A DUF559 domain-containing protein and a nanobody, one substitution at a time

The target is a DUF559 domain-containing protein from Desulfurellales bacterium, possibly one domain of it: MNDKADHFAAAWRIWAPAGVLPPEREFRFHYARKWRFDFAWPSRSVAVEVEGNAWHVRGGGRHMRDEDLEKYNAAAMAGWRILRFSPGMLRRQPDVCVGYVLVTLGVTP

The starting nanobody, with residues numbered straight along the chain, is: QVQLVESGGGLVQVGGSLRLSCVVSGSNFIIYSVGWYRQAPGKRREMVADISFIGETTYAGSVKGRFTISRDNAKKTSYLQMNNVKPEDTGVYYCRLTYDTAYWGQGTQVTVSS

This is the structural model for those sequences.
Amino acid sequence: MNDKADHFAAAWRIWAPAGVLPPEREFRFHYARKWRFDFAWPSRSVAVEVEGNAWHVRGGGRHMRDEDLEKYNAAAMAGWRILRFSPGMLRRQPDVCVGYVLVTLGVTP
Amino acid sequence: QVQLVESGGGLVQVGGSLRLSCVVSGSNFIIYSVGWYRQAPGKRREMVADISFIGETTYAGSVKGRFTISRDNAKKTSYLQMNNVKPEDTGVYYCRLTYDTAYWGQGTQVTVSS
Repeated sequence: MNDKADHFAAAWRIWAPAGVLPPEREFRFHYARKWRFDFAWPSRSVAVEVEGNAWHVRGGGRHMRDEDLEKYNAAAMAGWRILRFSPGMLRRQPDVCVGYVLVTLGVTP
Repeated sequence: QVQLVESGGGLVQVGGSLRLSCVVSGSNFIIYSVGWYRQAPGKRREMVADISFIGETTYAGSVKGRFTISRDNAKKTSYLQMNNVKPEDTGVYYCRLTYDTAYWGQGTQVTVSS
């Protein structure tokens, strides 16, 4: 369980309007690689990544960065629009974070 | 259906302060930009202030430094704080929501007297 992603799930429960399709969690988007999005709306090719663990800087540096770049390039080539939030953004302005997603999904009243 | 209700208008003396509110119902509010506009008798409706869904603000030159727009997404409300008001601030004040189409309130009268 990615507890940083739980911050987004909580923000979504509070701020998303009724009737908007909920995201799928831990969505595998690639036919061969084990890459996942923390959250996805596959019918709209929109995804959310909560960046805290993805950009972890423990010992040794940032070599996950190359695989992360490959993942995000593959997602872009497949037409995904990926929104990235930090736990801090989700804590300070959960409503704004959900707003970014809703605008990207094209939600109307 | 989306509805906007302005309140807080009234009489205010030159140099005084007034706070307008725009309460929104029937929408998810958080995706909208909110604008405040005003119309004096015989004049065109003009933009006063705007706040985007992420909180970025824009002001007409005539009110910059005197008026402050804000929003409270939990209350689905925008505020226009009017300080150091001048006679030219007299008019009907409208809030406007914008995303794909524009929605307007019915307006609230502000009258600045000496």

Every structure here, and every verdict on binding, comes from computation; nothing was measured in a laboratory.

Suppose the first step is I30A, in the nanobody's first binding loop (CDR1). It trims a branched, greasy side chain to a single methyl group. The model finds no settled placement for the starting design, so I30 has no contacts to read. Does the smaller residue help?

The result is a predicted loss, and I30 stays. The variant has no settled placement either, so the contacts can't explain the result. One inference is that the loop benefits from the larger nonpolar side chain.

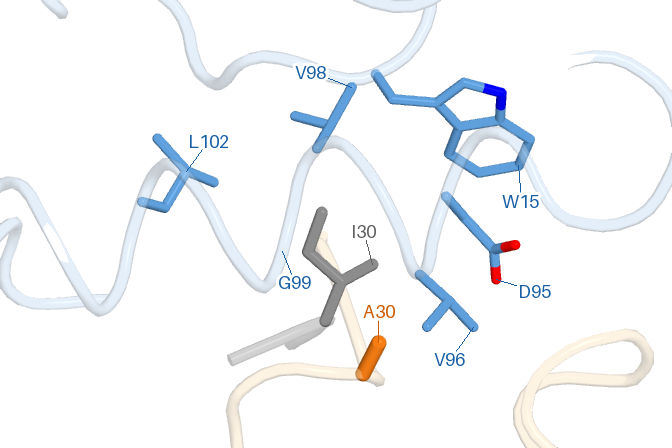
I30A, with the old side chain in gray, the new one in orange and the target's W15, D95, V96, V98, G99 and L102 in blue. Here and below, any dashes link polar atoms that lie close in one sampled model; a bond that most other predictions lack is treated as absent in the text.

Now take N28L, two positions earlier in the same loop. Polar asparagine gives way to nonpolar leucine, and again the old residue has no reliable contacts. What might a greasy side chain do here?

This step brings a predicted gain, and L28 joins the incumbent. The complex now has a settled placement, with L28 against the target's P17. Two nonpolar side chains meeting is a likely reason.

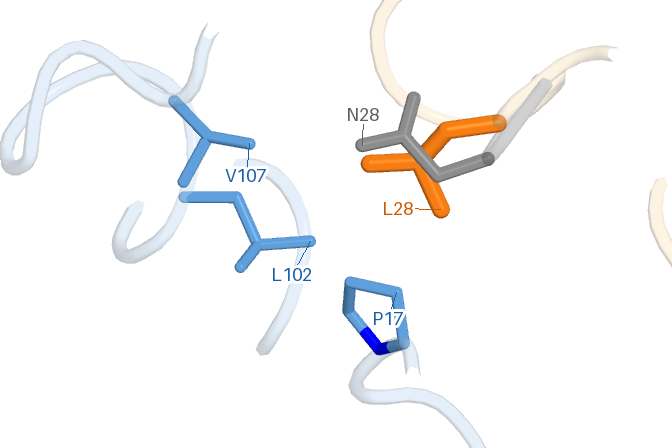
N28L, with the target's P17, L102 and V107.

With a placement to read, turn to the second binding loop (CDR2). F53 lies against the target's G99, Y100 and V103. F53L keeps the position nonpolar but gives up the aromatic ring. Is leucine an adequate stand-in?

The modelled interface deteriorates sharply, so F53 remains. L53 has no dependable contacts, because the placement itself is lost. Leucine is smaller and lacks a ring, which may leave this patch poorly filled.

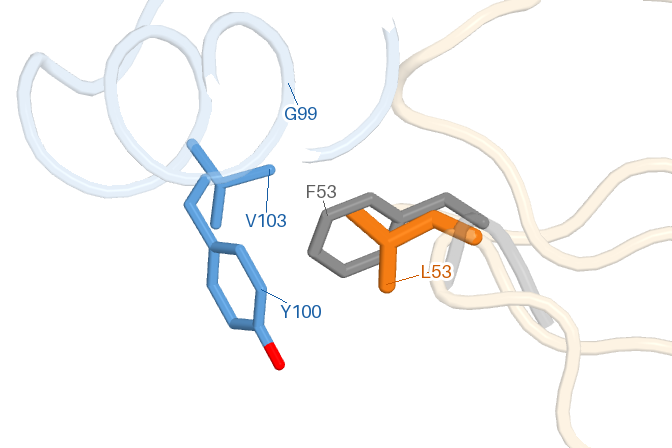
F53L, with the target's G99, Y100 and V103.

In the third loop (CDR3), Y99 rests on the target's V103 and P109, and its side chain hydrogen-bonds to the backbone of the target's V107. Y99F removes only the hydroxyl group. How much does that matter?

A large predicted loss follows, and Y99 is kept. The model no longer places the complex with confidence. Phenylalanine can't make the side-chain hydrogen bond, which probably accounts for some of the damage in this version of the interface.

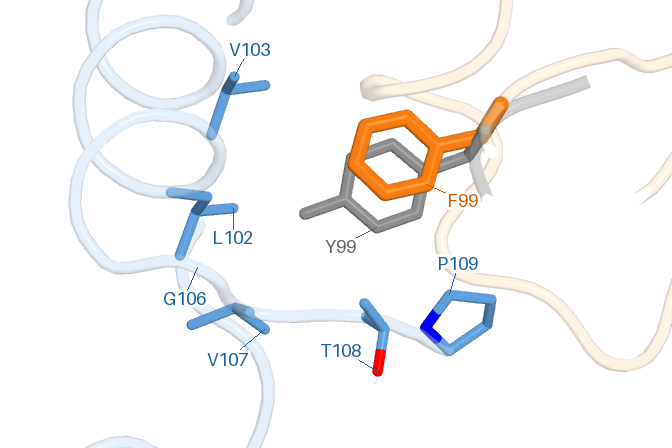
Y99F, with the target's L102, V103, G106, V107, T108 and P109.

Back in CDR1, I31 touches the target's L102 and V103. What happens with I31P, which swaps a flexible nonpolar side chain for a rigid ring?

The predicted loss is large, and the incumbent keeps I31. No trustworthy contacts survive. Proline restricts the backbone, so the loop may be unable to hold its former shape.

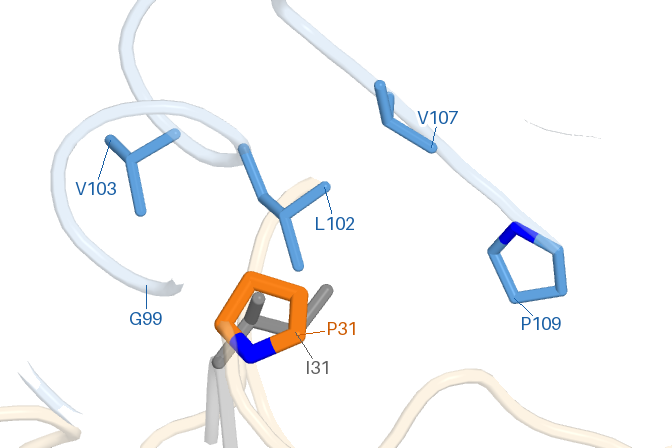
I31P, with the target's G99, L102, V103, V107 and P109.

The next step visits the same residue with I31Q. Glutamine is of comparable length but polar, and it would face the same L102 and V103 of the target. Would polarity be tolerated?

Again the modelled interface deteriorates badly, and I31 stays. The placement disappears along with its contacts. Setting a polar amide against nonpolar residues is a plausible cost.

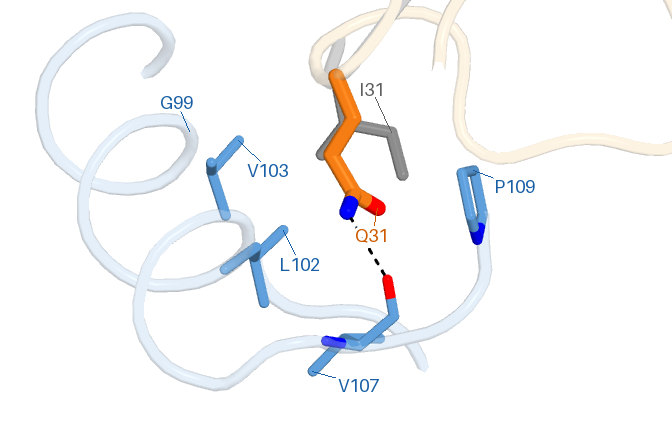
I31Q, with the target's G99, L102, V103, V107 and P109.

Two substitutions now arrive together: I30V in CDR1 and D100L in CDR3. In the incumbent, I30 sits against the target's W15 and L102, while the binder's D100 lies against P109. One change shaves off a little bulk; the other replaces a negative charge with a nonpolar side chain. What is the net effect?

It is a large predicted loss, and neither is carried forward. Both new residues lack a settled position. Since they were changed together, the blame can't be divided between them.

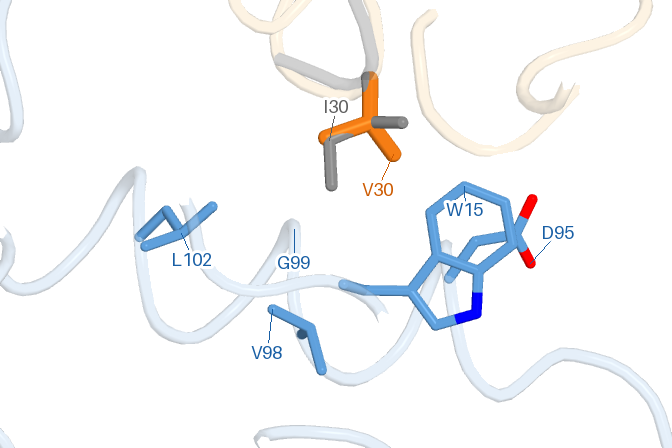
I30V, with the target's W15, D95, V98, G99 and L102.

If I30 meets a tryptophan and a leucine on the target, would a much larger aromatic side chain suit it? I30W tests this alone.

The prediction is a steep loss, so I30 holds its place. W30 has no reliable contacts to inspect. Tryptophan is far bulkier than isoleucine, and there may simply not be room for it.

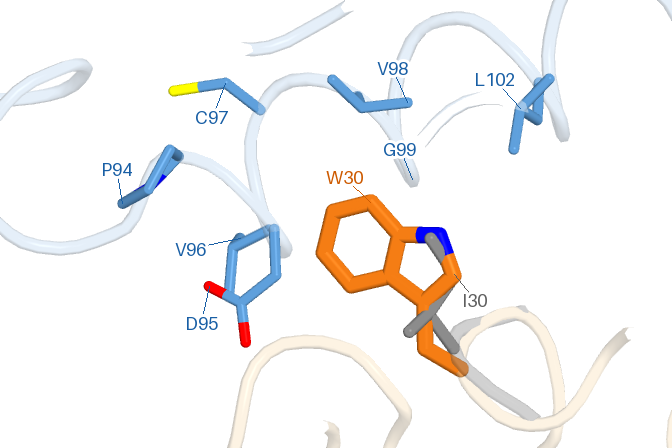
I30W laid onto the earlier design's pose, with the target's P94, D95, V96, C97, V98, G99 and L102.

Another pair follows: I30F in CDR1 and I54L in CDR2. I30 still touches the target's W15 and L102, and I54 touches V96 and Y100. Both replacements are nonpolar. Is that enough?

The modelled interface deteriorates severely, and both isoleucines return. Neither new side chain has a dependable position. Nothing in this step alone tells us which change does the harm.

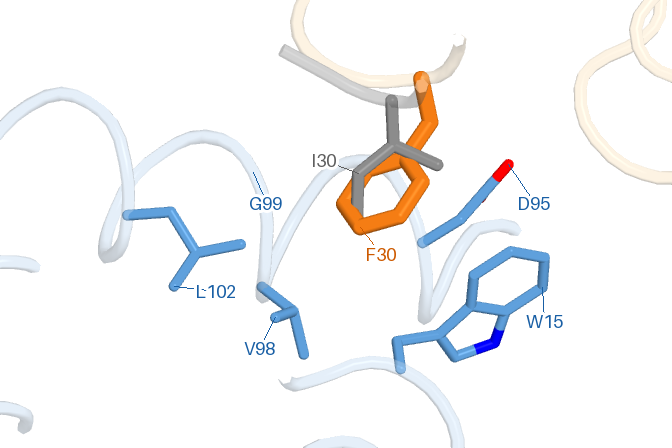
I30F, with the target's W15, D95, V98, G99 and L102.

Next come L28D and Y32M, both in CDR1. L28 lies against the target's P17, and Y32 against P109. The first brings in a negative charge, and the second trades an aromatic ring for a flexible chain. Which way does the balance tip?

Toward a large predicted loss; the incumbent keeps L28 and Y32. The placement is gone. A charge beside P17 is an unpromising match, but the pairing leaves each share of the loss unknown.

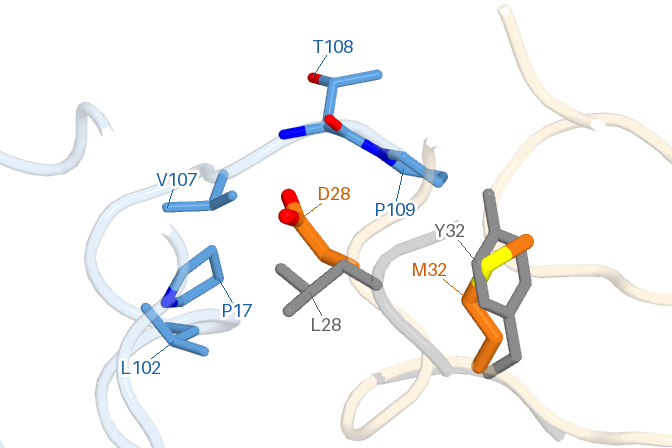
L28D and Y32M, with the target's P17, L102, V107, T108 and P109.

Consider F53E with D100E. F53 covers the target's G99, Y100 and V103; D100 touches P109. One substitution puts a charge where an aromatic ring was, while the other keeps the charge and lengthens the side chain. Can the interface absorb both?

Not according to the model, which gives a large predicted loss, and both originals stay. No firm contacts remain. Losing the nonpolar ring at 53 could well hurt, though D100E may contribute too.

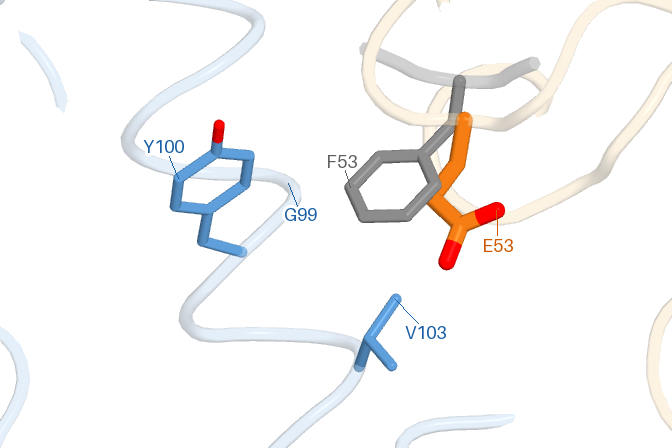
F53E, with the target's G99, Y100 and V103.

I54L now gets a step to itself. I54 lies against the target's V96 and Y100, and leucine has the same atoms in a different branching pattern. Does so small a change register?

It does, as a large predicted loss, and I54 is retained. The variant has no settled placement. So this substitution is damaging by itself, which also means the earlier pair needs no harm from I30F to explain its failure. The side chain's shape may matter here, since size and polarity barely change.

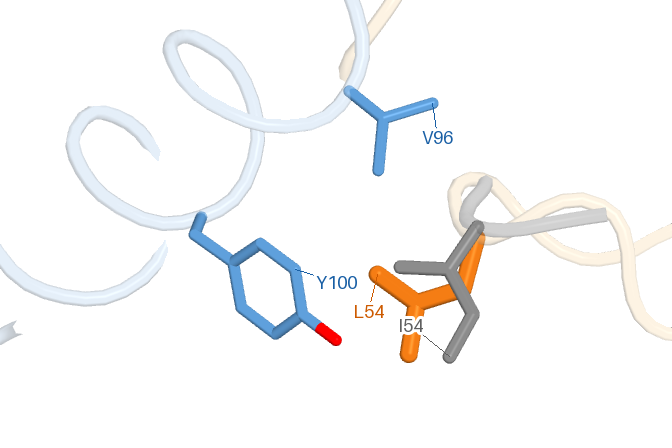
I54L, with the target's V96 and Y100.

Y32 touches the target's P109. Y32V makes the side chain smaller and wholly nonpolar, removing both ring and hydroxyl. Is this a sacrifice or a better fit?

It is a predicted gain, and V32 enters the incumbent. V32 still meets P109, while I31 picks up the target's G99 and P109. Elsewhere F53 loses Y100, and Y99 loses its hydrogen bond to V107. A compact nonpolar residue seems to suit this spot, despite those losses.

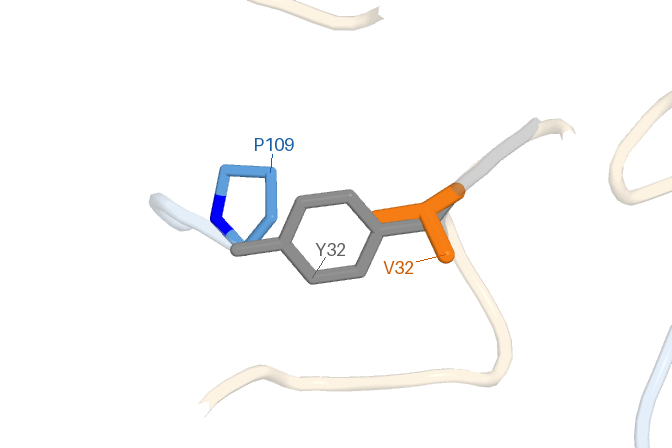
Y32V, with the target's P109.

Could position 32 go smaller still? V32A keeps it nonpolar but takes away most of the side chain that meets the target's P109.

The modelled interface deteriorates greatly, and V32 stays. A32 has no lasting contact with the target. L28 and I31 also lose P109, though F53 regains Y100. Alanine is probably too small to reach what valine covers.

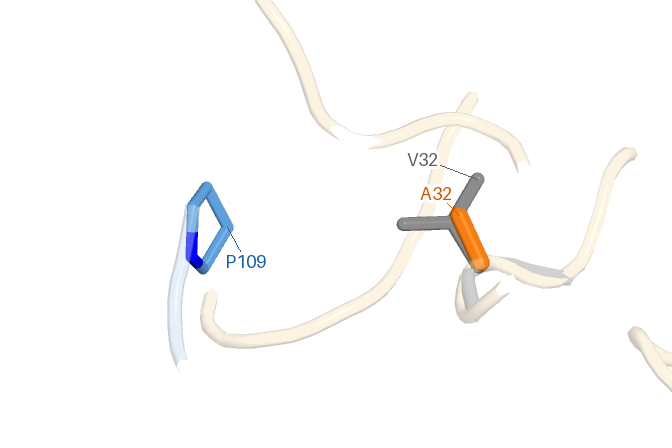
V32A, with the target's P109.

The next step joins G55L in CDR2 with Y99F in CDR3. G55 has no steady contact with the target. Y99 rests on P109, but its hydrogen bond to V107 is already absent from this incumbent. What do the two do together?

They bring a predicted gain, and both are adopted. L55 now lies against the target's V96, and F99 keeps P109. Added nonpolar contact from L55 is one likely reason, but the step doesn't separate the two effects.

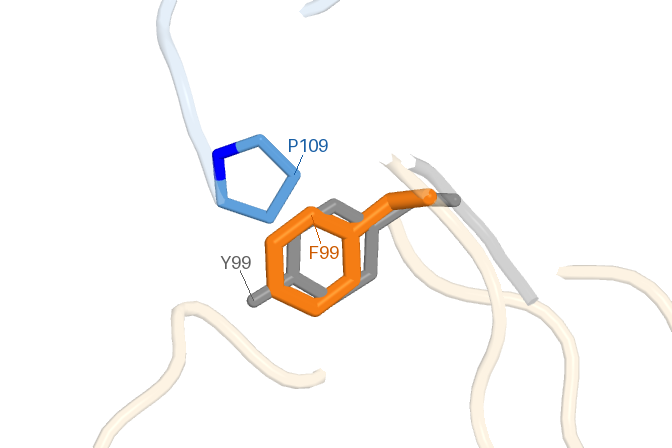
Y99F, with the target's P109.

I31 now touches the target's G99, L102, V103 and P109. I31L preserves size and greasiness and alters the branching. Is leucine interchangeable here?

The answer is a large predicted loss, and I31 remains. L31 keeps G99, L102 and P109 but exchanges V103 for V107. So modest a change in contacts doesn't explain the size of the loss.

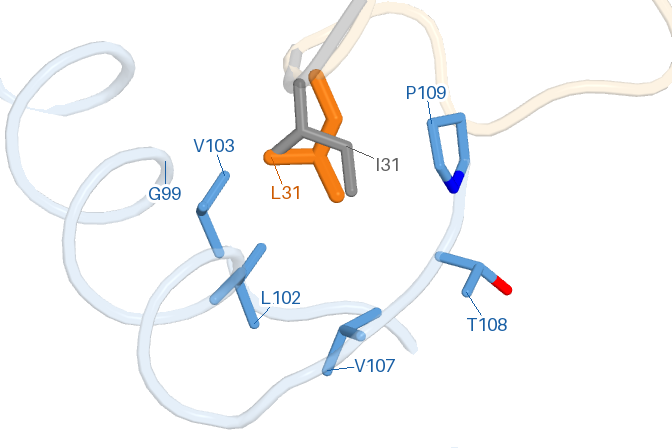
I31L, with the target's G99, L102, V103, V107, T108 and P109.

The best design overall is therefore the incumbent carrying N28L, Y32V, G55L and Y99F, with a large predicted gain over the start and a confidently modelled interface: QVQLVESGGGLVQVGGSLRLSCVVSGSLFIIVSVGWYRQAPGKRREMVADISFILETTYAGSVKGRFTISRDNAKKTSYLQMNNVKPEDTGVYYCRLTFDTAYWGQGTQVTVSS

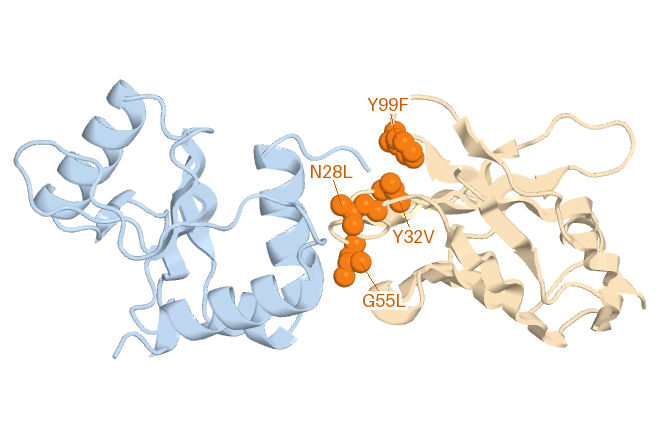
The whole final complex, with the target in pale blue, the binder in pale orange and the side chains that differ from the start as orange spheres.

What, then, does this target want from a binder? The predictions favor a mostly nonpolar surface, set against the target's W15, P17, V96, L102, V103 and P109.

In CDR1, leucine suits position 28, by P17 and P109. Isoleucine is the best residue tried at 30, where alanine and tryptophan each fail alone; valine and phenylalanine were tried only in company. Isoleucine is also favored at 31, where proline, glutamine and even leucine bring large losses. Position 32 favors valine: alanine appears too small, and tyrosine ranks lower.

In CDR2, keep the aromatic ring of F53 and the exact shape of I54. Leucine at 55 adds contact with V96, though its gain came jointly with Y99F. That substitution failed when Y99 still held its hydrogen bond and was accepted once the bond had gone, so the value of the hydroxyl seems to depend on the surrounding interface.

Two residues need caution. N73, in the framework, touches the target's W15 and D95 and hydrogen-bonds to D95, but was never varied. D100 was changed only alongside other residues, so its own role remains open.

Above all, the predictions advise against placing charge or polarity in the nonpolar core of this interface, and against assuming that one greasy side chain can replace another.